The target is a DUF4189 domain-containing protein from Burkholderiales, possibly a single domain of it.

Target sequence: MNKALRARISVALALSAAASAFAADEPWAVAGQQGLVRLVIVPAALEKDTEAYARQVARLCEPERTCFLNFYTNSTGAPLAVPLPDAISNEATATFRRSTKNGAERFMWSCRMKLQEPCF

Starting antibody Fv, numbered sequentially along each chain: VH: EVQLVESGGGLVQPGGSLRLSCAASGFDIFYTQVHWVRQAPGKGLEWVASIRPFTGSTSYADSVKGRFTISADTSKNTAYLQMNSLRAEDTAVYYCARGLFIFVSDDDDDDDVYWGQGTLVTVSS VL: DIQMTQSPSSLSASVGDRVTITCRASQSKGSYYRAWYQQKPGKAPKLLIYSASNLQSGVPSRFSGSRSGTDFTLTISSLQPEDFATYYCQQQYSRFRATFGQGTKVELK

Co-folded model of the target and the binder:
């Protein structure tokens, strides 16, 4: 009765948590580069997880080096190409910019995410 | 409205310690840069330290390196300056600031430099 | 660290005068990341010029900045009563570091 349902619900929740942890540990795919900007694909489960973005920035950007990243989800499964297909480029989530020339650094959410102002 | 409010200044003996606070409102320090700039009485401005909380990176002026530590508590939206081994030449008004390092060609008018009103630290026997 | 030498240390001028303040860095690299600040007694500094020559929003057009190698200047084309203040140049450079000049006090003659 309710015992079997509770067991199935518990197993599903544990599997979902484990999948999210594995996705957070994996390098996010880099679709390519346009000028100085690398184009990064964000796993859908992590699209609003600020800490996951910070870890990927640390992974993708060498300390004290110029680093420009644009982040996108790919909900349609469109092919990764440069220039990005409109299906991906319309799904911008965030940007990161660092210039070591003067130490300027900024992470900014797309306004589409409805997370924080200012946004782009 | 962007505001920065410094606190924790006072009189301290040489060799002593003091912690300054910079309470921020109107923005989230996690996504910005926060700085300390000091001004000795009757003297010019001296940059002291900076933090970028998103990456956790910090920088210090040579005159304070090894003695001062900048940090941030994003849950309180507050930055700190821990000052150890204080010397008479550390006597100054300490300003907290936001956004000292500016991107060229940024067309966002929100990229101004914002300052607090300062807190006085006096290092005297 | 890059050293910033600002001149003159002080000047006396009348309303309507053209005022020029010069700042020299020890190195020419990174000169594009230079700023000018105005400070009045008991107040926090105010940004006037960023990136050597760009006027900050809300700053009157009588203020201008220019650069040539290690030198950059702040010019006030026609000094106004509210412009009596101390002016600082500043350079931003690698590893999130900055240096201010020693200041130039502009006083009423």
């Amino acid at each position: 009765m309710n015992k079997a349902l509770r067991a199935r619900i518990s197993v599903a929740l544990a599997l979902s948590a484990a999948a999210s942890a594995f996705a957070a540990d994996e390098p996010w795919a880099v679709a390519g580069q346009q000028g100085l900007v690398r184009l990064v694909i964000v796993p859908a489960a992590l699209e609003k997880d600020t800490e996951a973005y910070a870890r990927q920035v640390a992974r993708l950007c060498e300390p004290e080096r110029t680093c420009f990243l644009n982040f996108y989800t790919n909900s349609t499964g469109a092919p990764l190409a440069v220039p990005l297909p409109d299906a991906i480029s319309n799904e911008a989530t965030a940007t990161f910019r660092r210039s070591t020339k003067n130490g300027a650094e900024r992470f900014m959410w797309s306004c589409r995410m409805k997370l924080q102002e200012p946004c782009f | 409205e962007v505001q920065l409010v410094e606190s924790g200044g006072g009189l301290v003996q040489p060799g002593g310690s003091l912690r300054l606070s910079c309470a921020a409102s109107g923005f989230d320090i996690f996504y910005t840069q926060v700085h300390w700039v000091r001004q000795a009485p009757g003297k010019g401005l001296e940059w002291v330290a900076s933090i970028r909380p998103f990456t956790g990176s910090t920088s210090y002026a040579d005159s304070v390196k090894g003695r001062f530590t900048i940090s941030a508590d994003t849950s309180k939206n507050t930055a700190y300056l821990q000052m150890n081994s204080l010397r008479a030449e550390d006597t100054a008004v300490y300003y907290c600031a936001r956004g000292l390092f500016i991107f060229v060609s940024d067309d966002d008018d929100d990229d101004d430099v914002y300052w607090g009103q300062g807190t006085l630290v006096t290092v005297s026997s | 660290d890059i050293q910033m030498t600002q001149s003159p240390s002080s000047l006396s001028a009348s309303v309507g005068d053209r005022v020029t303040i010069t700042c020299r860095a020890s190195q020419s690299k990174g000169s594009y990341y230079r700023a000018w600040y105005q400070q009045k007694p008991g107040k926090a500094p105010k940004l006037l010029i960023y990136s050597a020559s760009n006027l900050q929003s809300g700053v009157p057009s009588r203020f201008s900045g220019s650069r040539s190698g290690t030198d950059f200047t702040l010019t006030i084309s026609s000094l106004q009563p509210e412009d009596f203040a101390t002016y600082y140049c500043q350079q931003q450079y690698s590893r999130f570091r900055a240096t201010f000049g020693q200041g130039t006090k502009v006083e009423l003659k």

All structures and binding outcomes described here are computed, and none has been measured.

The first candidate makes heavy-chain D110M and D111E in CDR-H3 of the starting design, the initial reference. D110 grazes target P118, while D111 forms a salt bridge with target R106. The predicted effect on binding is strongly unfavorable, and no reliable pose emerges. Glutamate keeps the charge, so its extra length may spoil the bridge, although the methionine could equally be responsible.

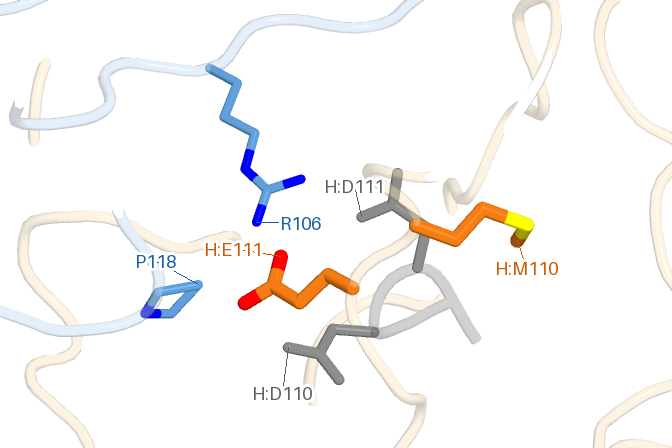
Heavy-chain D110M and D111E are shown with target R106 and P118, with old side chains gray, new ones orange and target residues blue. In every panel, a dashed line is a polar contact in that particular model; the description keeps to bonds found in a majority of the models.

The next candidate pairs heavy-chain F30E with light-chain R95G. F30, in CDR-H1, rests on the target's helical T50, and R95, in CDR-L3, brushes target E64. Together the mutations greatly weaken predicted binding, leaving the placement uncertain. Both make the binder more negative, which may be unwelcome near target E51 and E64.

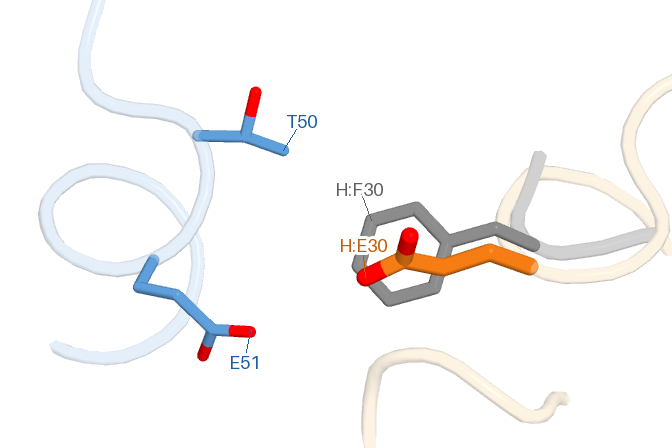
Heavy-chain F30E, overlaid on the reference pose, is shown with target T50 and E51.

Heavy-chain D28L and F54I follow. D28 only skims target Q116, whereas F54, in CDR-H2, lies against target Y53, A54, V57, F96 and F107. With these mutations in place, the binder is expected to bind far worse, and the complex cannot be modelled dependably. Isoleucine probably cannot cover this hydrophobic patch between helix and strands as a ring does.

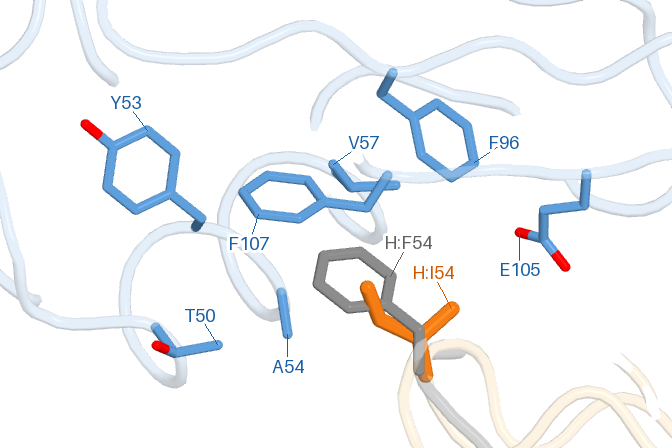
Heavy-chain F54I, overlaid on the reference pose, is shown with target Y53, A54, V57, F96 and F107.

Heavy-chain F101P and F103Y alter CDR-H3, where F101 contacts target N102 and A104, and F103 contacts target R97, A104 and E105. Predicted affinity falls sharply, with no trustworthy pose. Proline removes a ring and constrains the backbone, so it may distort the loop, but its effect cannot be separated from the tyrosine's.

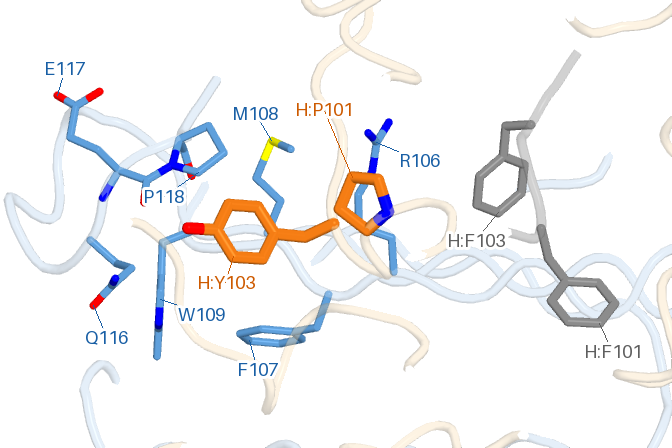
Heavy-chain F101P and F103Y, overlaid on the reference pose, are shown with target R106, F107 and W109.

Another candidate combines heavy-chain D106Y, at a position without lasting target contact, with light-chain Q92S, where glutamine hydrogen-bonds to target N102. When these enter the reference, modelled binding declines. The tyrosine lies against target R97 and R106, and heavy-chain Q33 gains a hydrogen bond to the target's E105 backbone. However, serine merely touches target N102, and light-chain Y33 loses target K101. A looser hold on that loop may outweigh the gains.

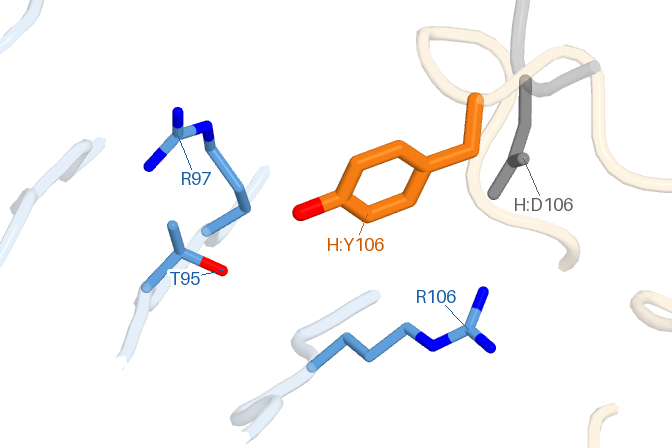
Heavy-chain D106Y is shown with target T95, R97 and R106.

Heavy-chain Y31M and T55S are then combined with light-chain Y33V and F96L. Y31 nestles among target F107, W109 and Q116, hydrogen-bonding to W109, and T55 touches target F96 and hydrogen-bonds to target E105. The two light-chain rings cover target K101 to G103. The computed effect on binding is severely unfavorable, and no convincing complex forms. Losing three aromatic rings plausibly removes too much contact surface.

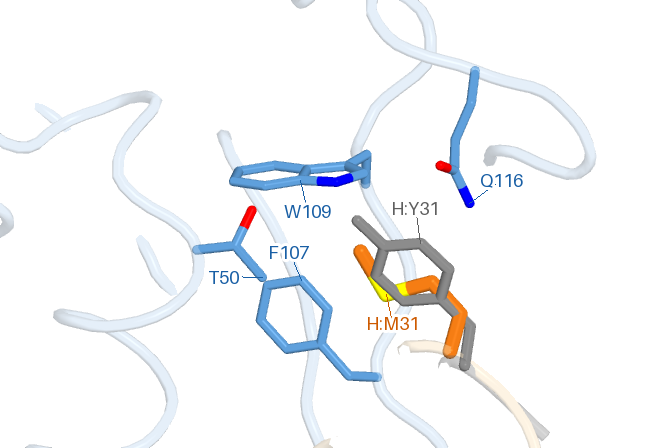
Heavy-chain Y31M is shown with target T50, F107, W109 and Q116.

Heavy-chain F101Q with light-chain R95N replaces the ring on target N102 and A104 and the arginine near target E64. The pair weakens predicted binding drastically, leaving the pose unresolved. Neutral amides would supply neither aromatic packing nor positive charge, and either loss could matter.

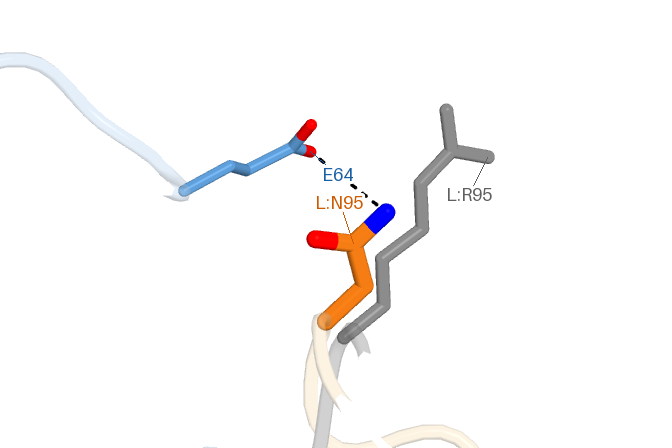
Light-chain R95N is shown with target E64.

Heavy-chain F54N and light-chain Y93Q change the ring in the hydrophobic patch and a tyrosine lightly touching target K101 to G103. This candidate is expected to bind much worse and has no dependable placement. Small, polar asparagine seems poorly suited to the patch, consistent with the isoleucine result.

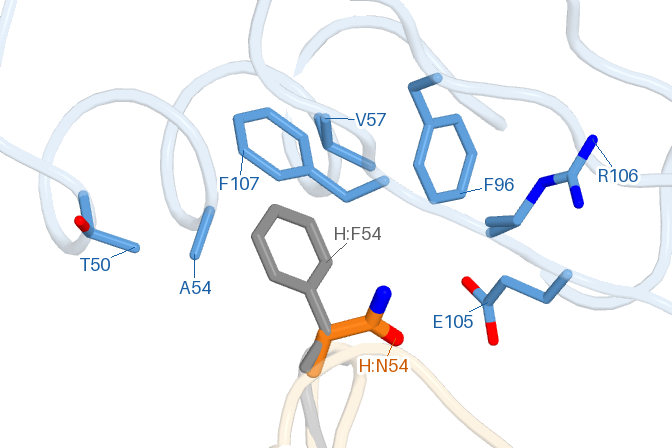
Heavy-chain F54N, overlaid on the reference pose, is shown with target A54, V57, F96 and F107.

Heavy-chain F101L and light-chain Y33L exchange two rings that both meet target N102, with Y33 also touching target K101. Predicted affinity drops steeply, and the binding mode is again undetermined. Leucine is hydrophobic, so the flat shape of the rings may be what this loop requires.

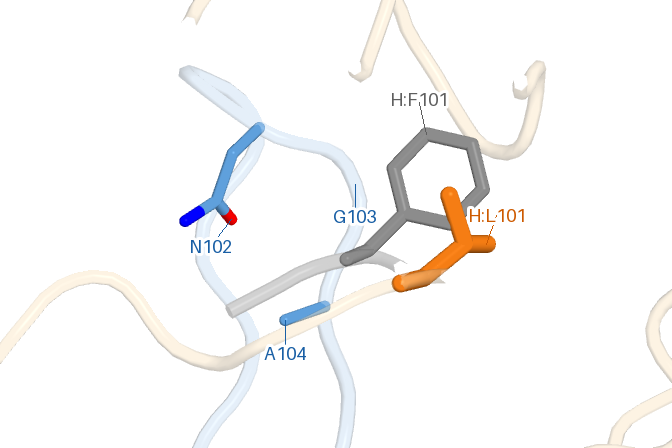
Heavy-chain F101L is shown with target N102, G103 and A104.

Heavy-chain S57R accompanies light-chain S94P. S57, in CDR-H2, scarcely reaches target E105, and S94 shares a backbone hydrogen bond with target K101. Modelled binding improves, and this candidate becomes the reference. Arginine extends to target P63 and forms a salt bridge with target E64, despite the nearby positive charge of target R98. Proline trades the hydrogen bond for packing on K101. Light-chain F96 gains contact with target A104, which heavy-chain F101 loses, and a backbone hydrogen bond with target N102. The new bridge, a stiffer CDR-L3 or both may explain the gain.

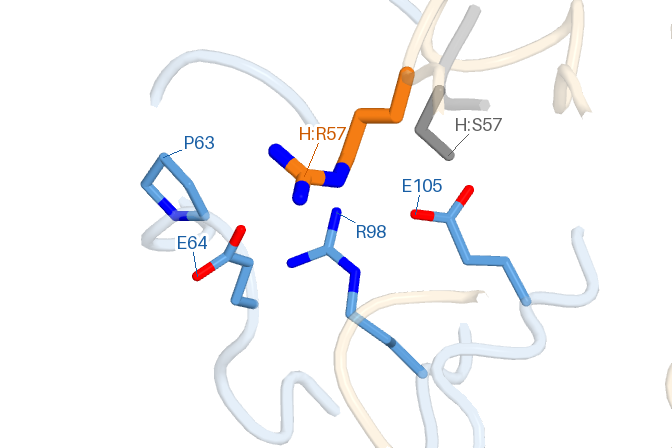
Heavy-chain S57R is shown with target P63, E64, R98 and E105.

Heavy-chain R52Y is next paired with light-chain F96G. R52 forms a salt bridge with target E105 and hydrogen-bonds to the target's G103 backbone, but sits near target R98. Light-chain F96 covers target G103 and A104. The predicted effect on binding is favorable, and both mutations are carried forward. Tyrosine lies along target E105 and R106 and hydrogen-bonds to the target's F107 backbone, while glycine retains the backbone bond to target N102. Heavy-chain R57 takes over the G103 bond, and heavy-chain D106 pairs with target R106. Having one fewer arginine beside R98 probably eases repulsion.

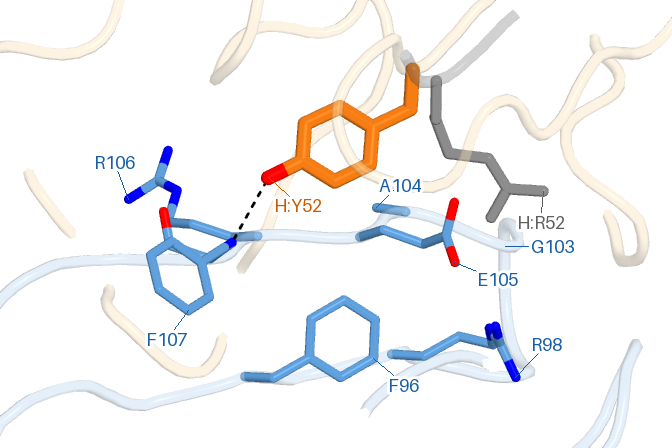
Heavy-chain R52Y is shown with target R98, G103, E105, R106 and F107.

Heavy-chain D108P changes a residue with no stable contact, and light-chain Y93Q replaces the tyrosine skimming target K101 and N102. These mutations weaken computed binding, so the reference stands. Proline makes no lasting contact, and glutamine only grazes target N102 and G103. Heavy-chain D106 loses its salt bridge and light-chain P94 leaves target K101, suggesting indirect effects on loop shape.

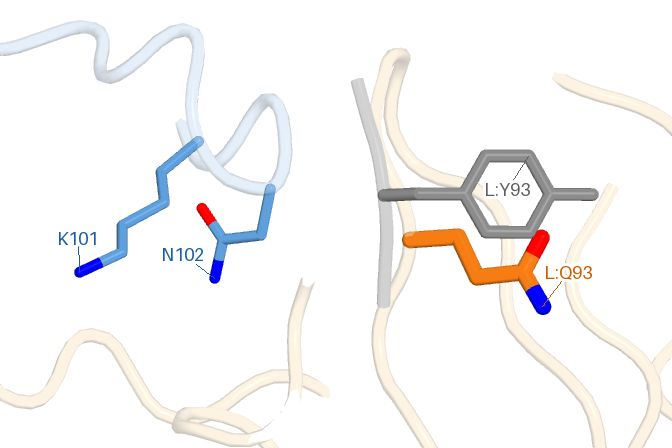
Light-chain Y93Q is shown with target K101 and N102.

Heavy-chain F30R, F103Y, D110S and V113A arrive together. F30 rests on target T50, F103 now touches target R97, A104 and R106, and the other two have no persistent contact. The binder is expected to bind better, and this becomes the reference. Arginine still contacts T50, tyrosine lies on target E105 and R106, and serine and alanine remain unengaged. Heavy-chain V104 gains target F68 and S99, and heavy-chain Q33 gains target A104, although heavy-chain D106 loses its bridge. CDR-H3 may be better seated, but no single mutation can be credited. F103Y is evidently tolerated here, which casts suspicion on its earlier partner, F101P.

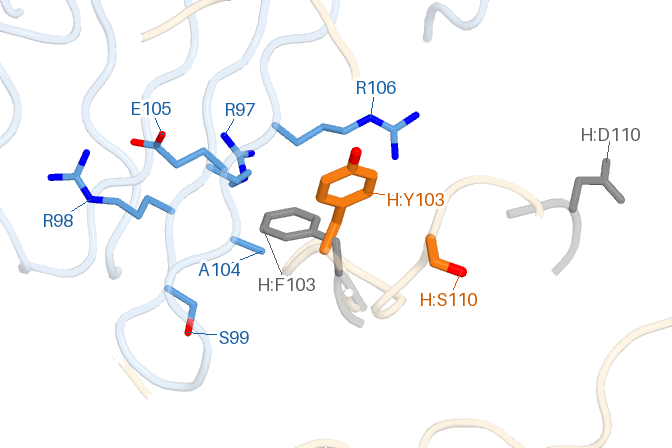
Heavy-chain F103Y and D110S are shown with target R97, A104, E105 and R106.

Heavy-chain T55I and light-chain Y33S replace the threonine on target F96 and E105 and the ring on target K101 and N102. Predicted affinity falls, and neither is kept. Isoleucine shifts to target A54 and V57, forfeiting the hydrogen bond to E105, and serine offers only a backbone bond to K101. Heavy-chain Q33 and R57 form new polar contacts with E105, but these apparently cannot repay the lost hydroxyl and ring.

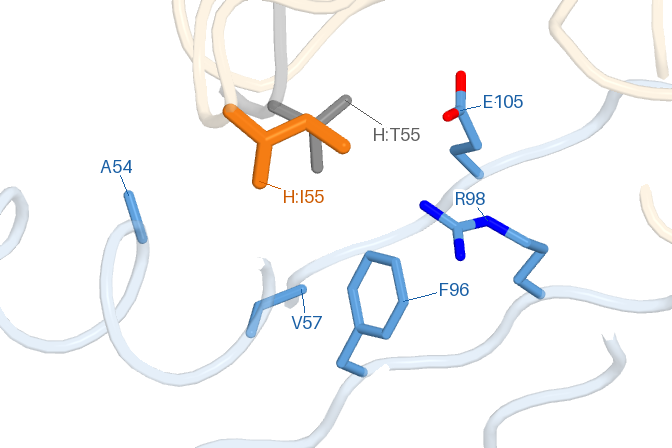
Heavy-chain T55I is shown with target A54, V57, F96 and E105.

The best design carries heavy-chain F30R, R52Y, S57R, F103Y, D110S and V113A with light-chain S94P and F96G. It is predicted to bind far better than the start, with a confidently modelled interface.

Final sequence: VH: EVQLVESGGGLVQPGGSLRLSCAASGFDIRYTQVHWVRQAPGKGLEWVASIYPFTGRTSYADSVKGRFTISADTSKNTAYLQMNSLRAEDTAVYYCARGLFIYVSDDDDSDDAYWGQGTLVTVSS VL: DIQMTQSPSSLSASVGDRVTITCRASQSKGSYYRAWYQQKPGKAPKLLIYSASNLQSGVPSRFSGSRSGTDFTLTISSLQPEDFATYYCQQQYPRGRATFGQGTKVELK

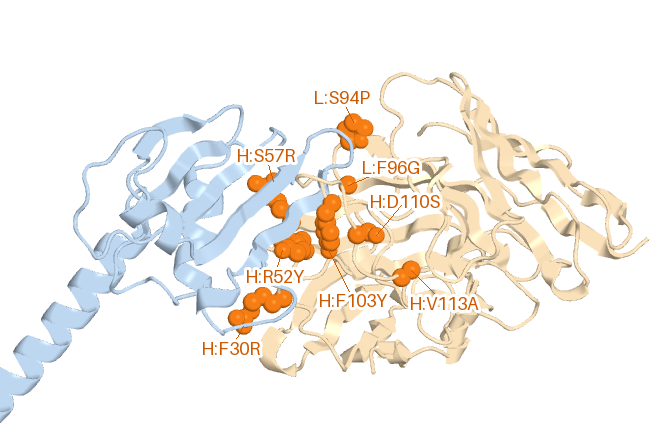
The final complex is shown with the target pale blue, the binder pale orange and the mutated side chains as orange spheres.

Although no mutation is tested alone, the predictions favor aromatic rings at heavy-chain 31 and 54, against the hydrophobic surface around target F107, and at heavy-chain 101 and light-chain 33, around target N102. That loop also takes hydrogen bonds from light-chain Q92 and the backbones of heavy-chain I102 and light-chain G96. Along target E105 and R106, they favor tyrosines at heavy-chain 52 and 103, threonine at 55, arginine at 57 and aspartate at 111, with light-chain R95 beside target E64. They disfavor shrinking the four anchoring rings, removing the hydrogen-bonding side chains and, more tentatively, placing proline at heavy-chain 101 or 108, acid at heavy-chain 30, or two arginines beside target R98.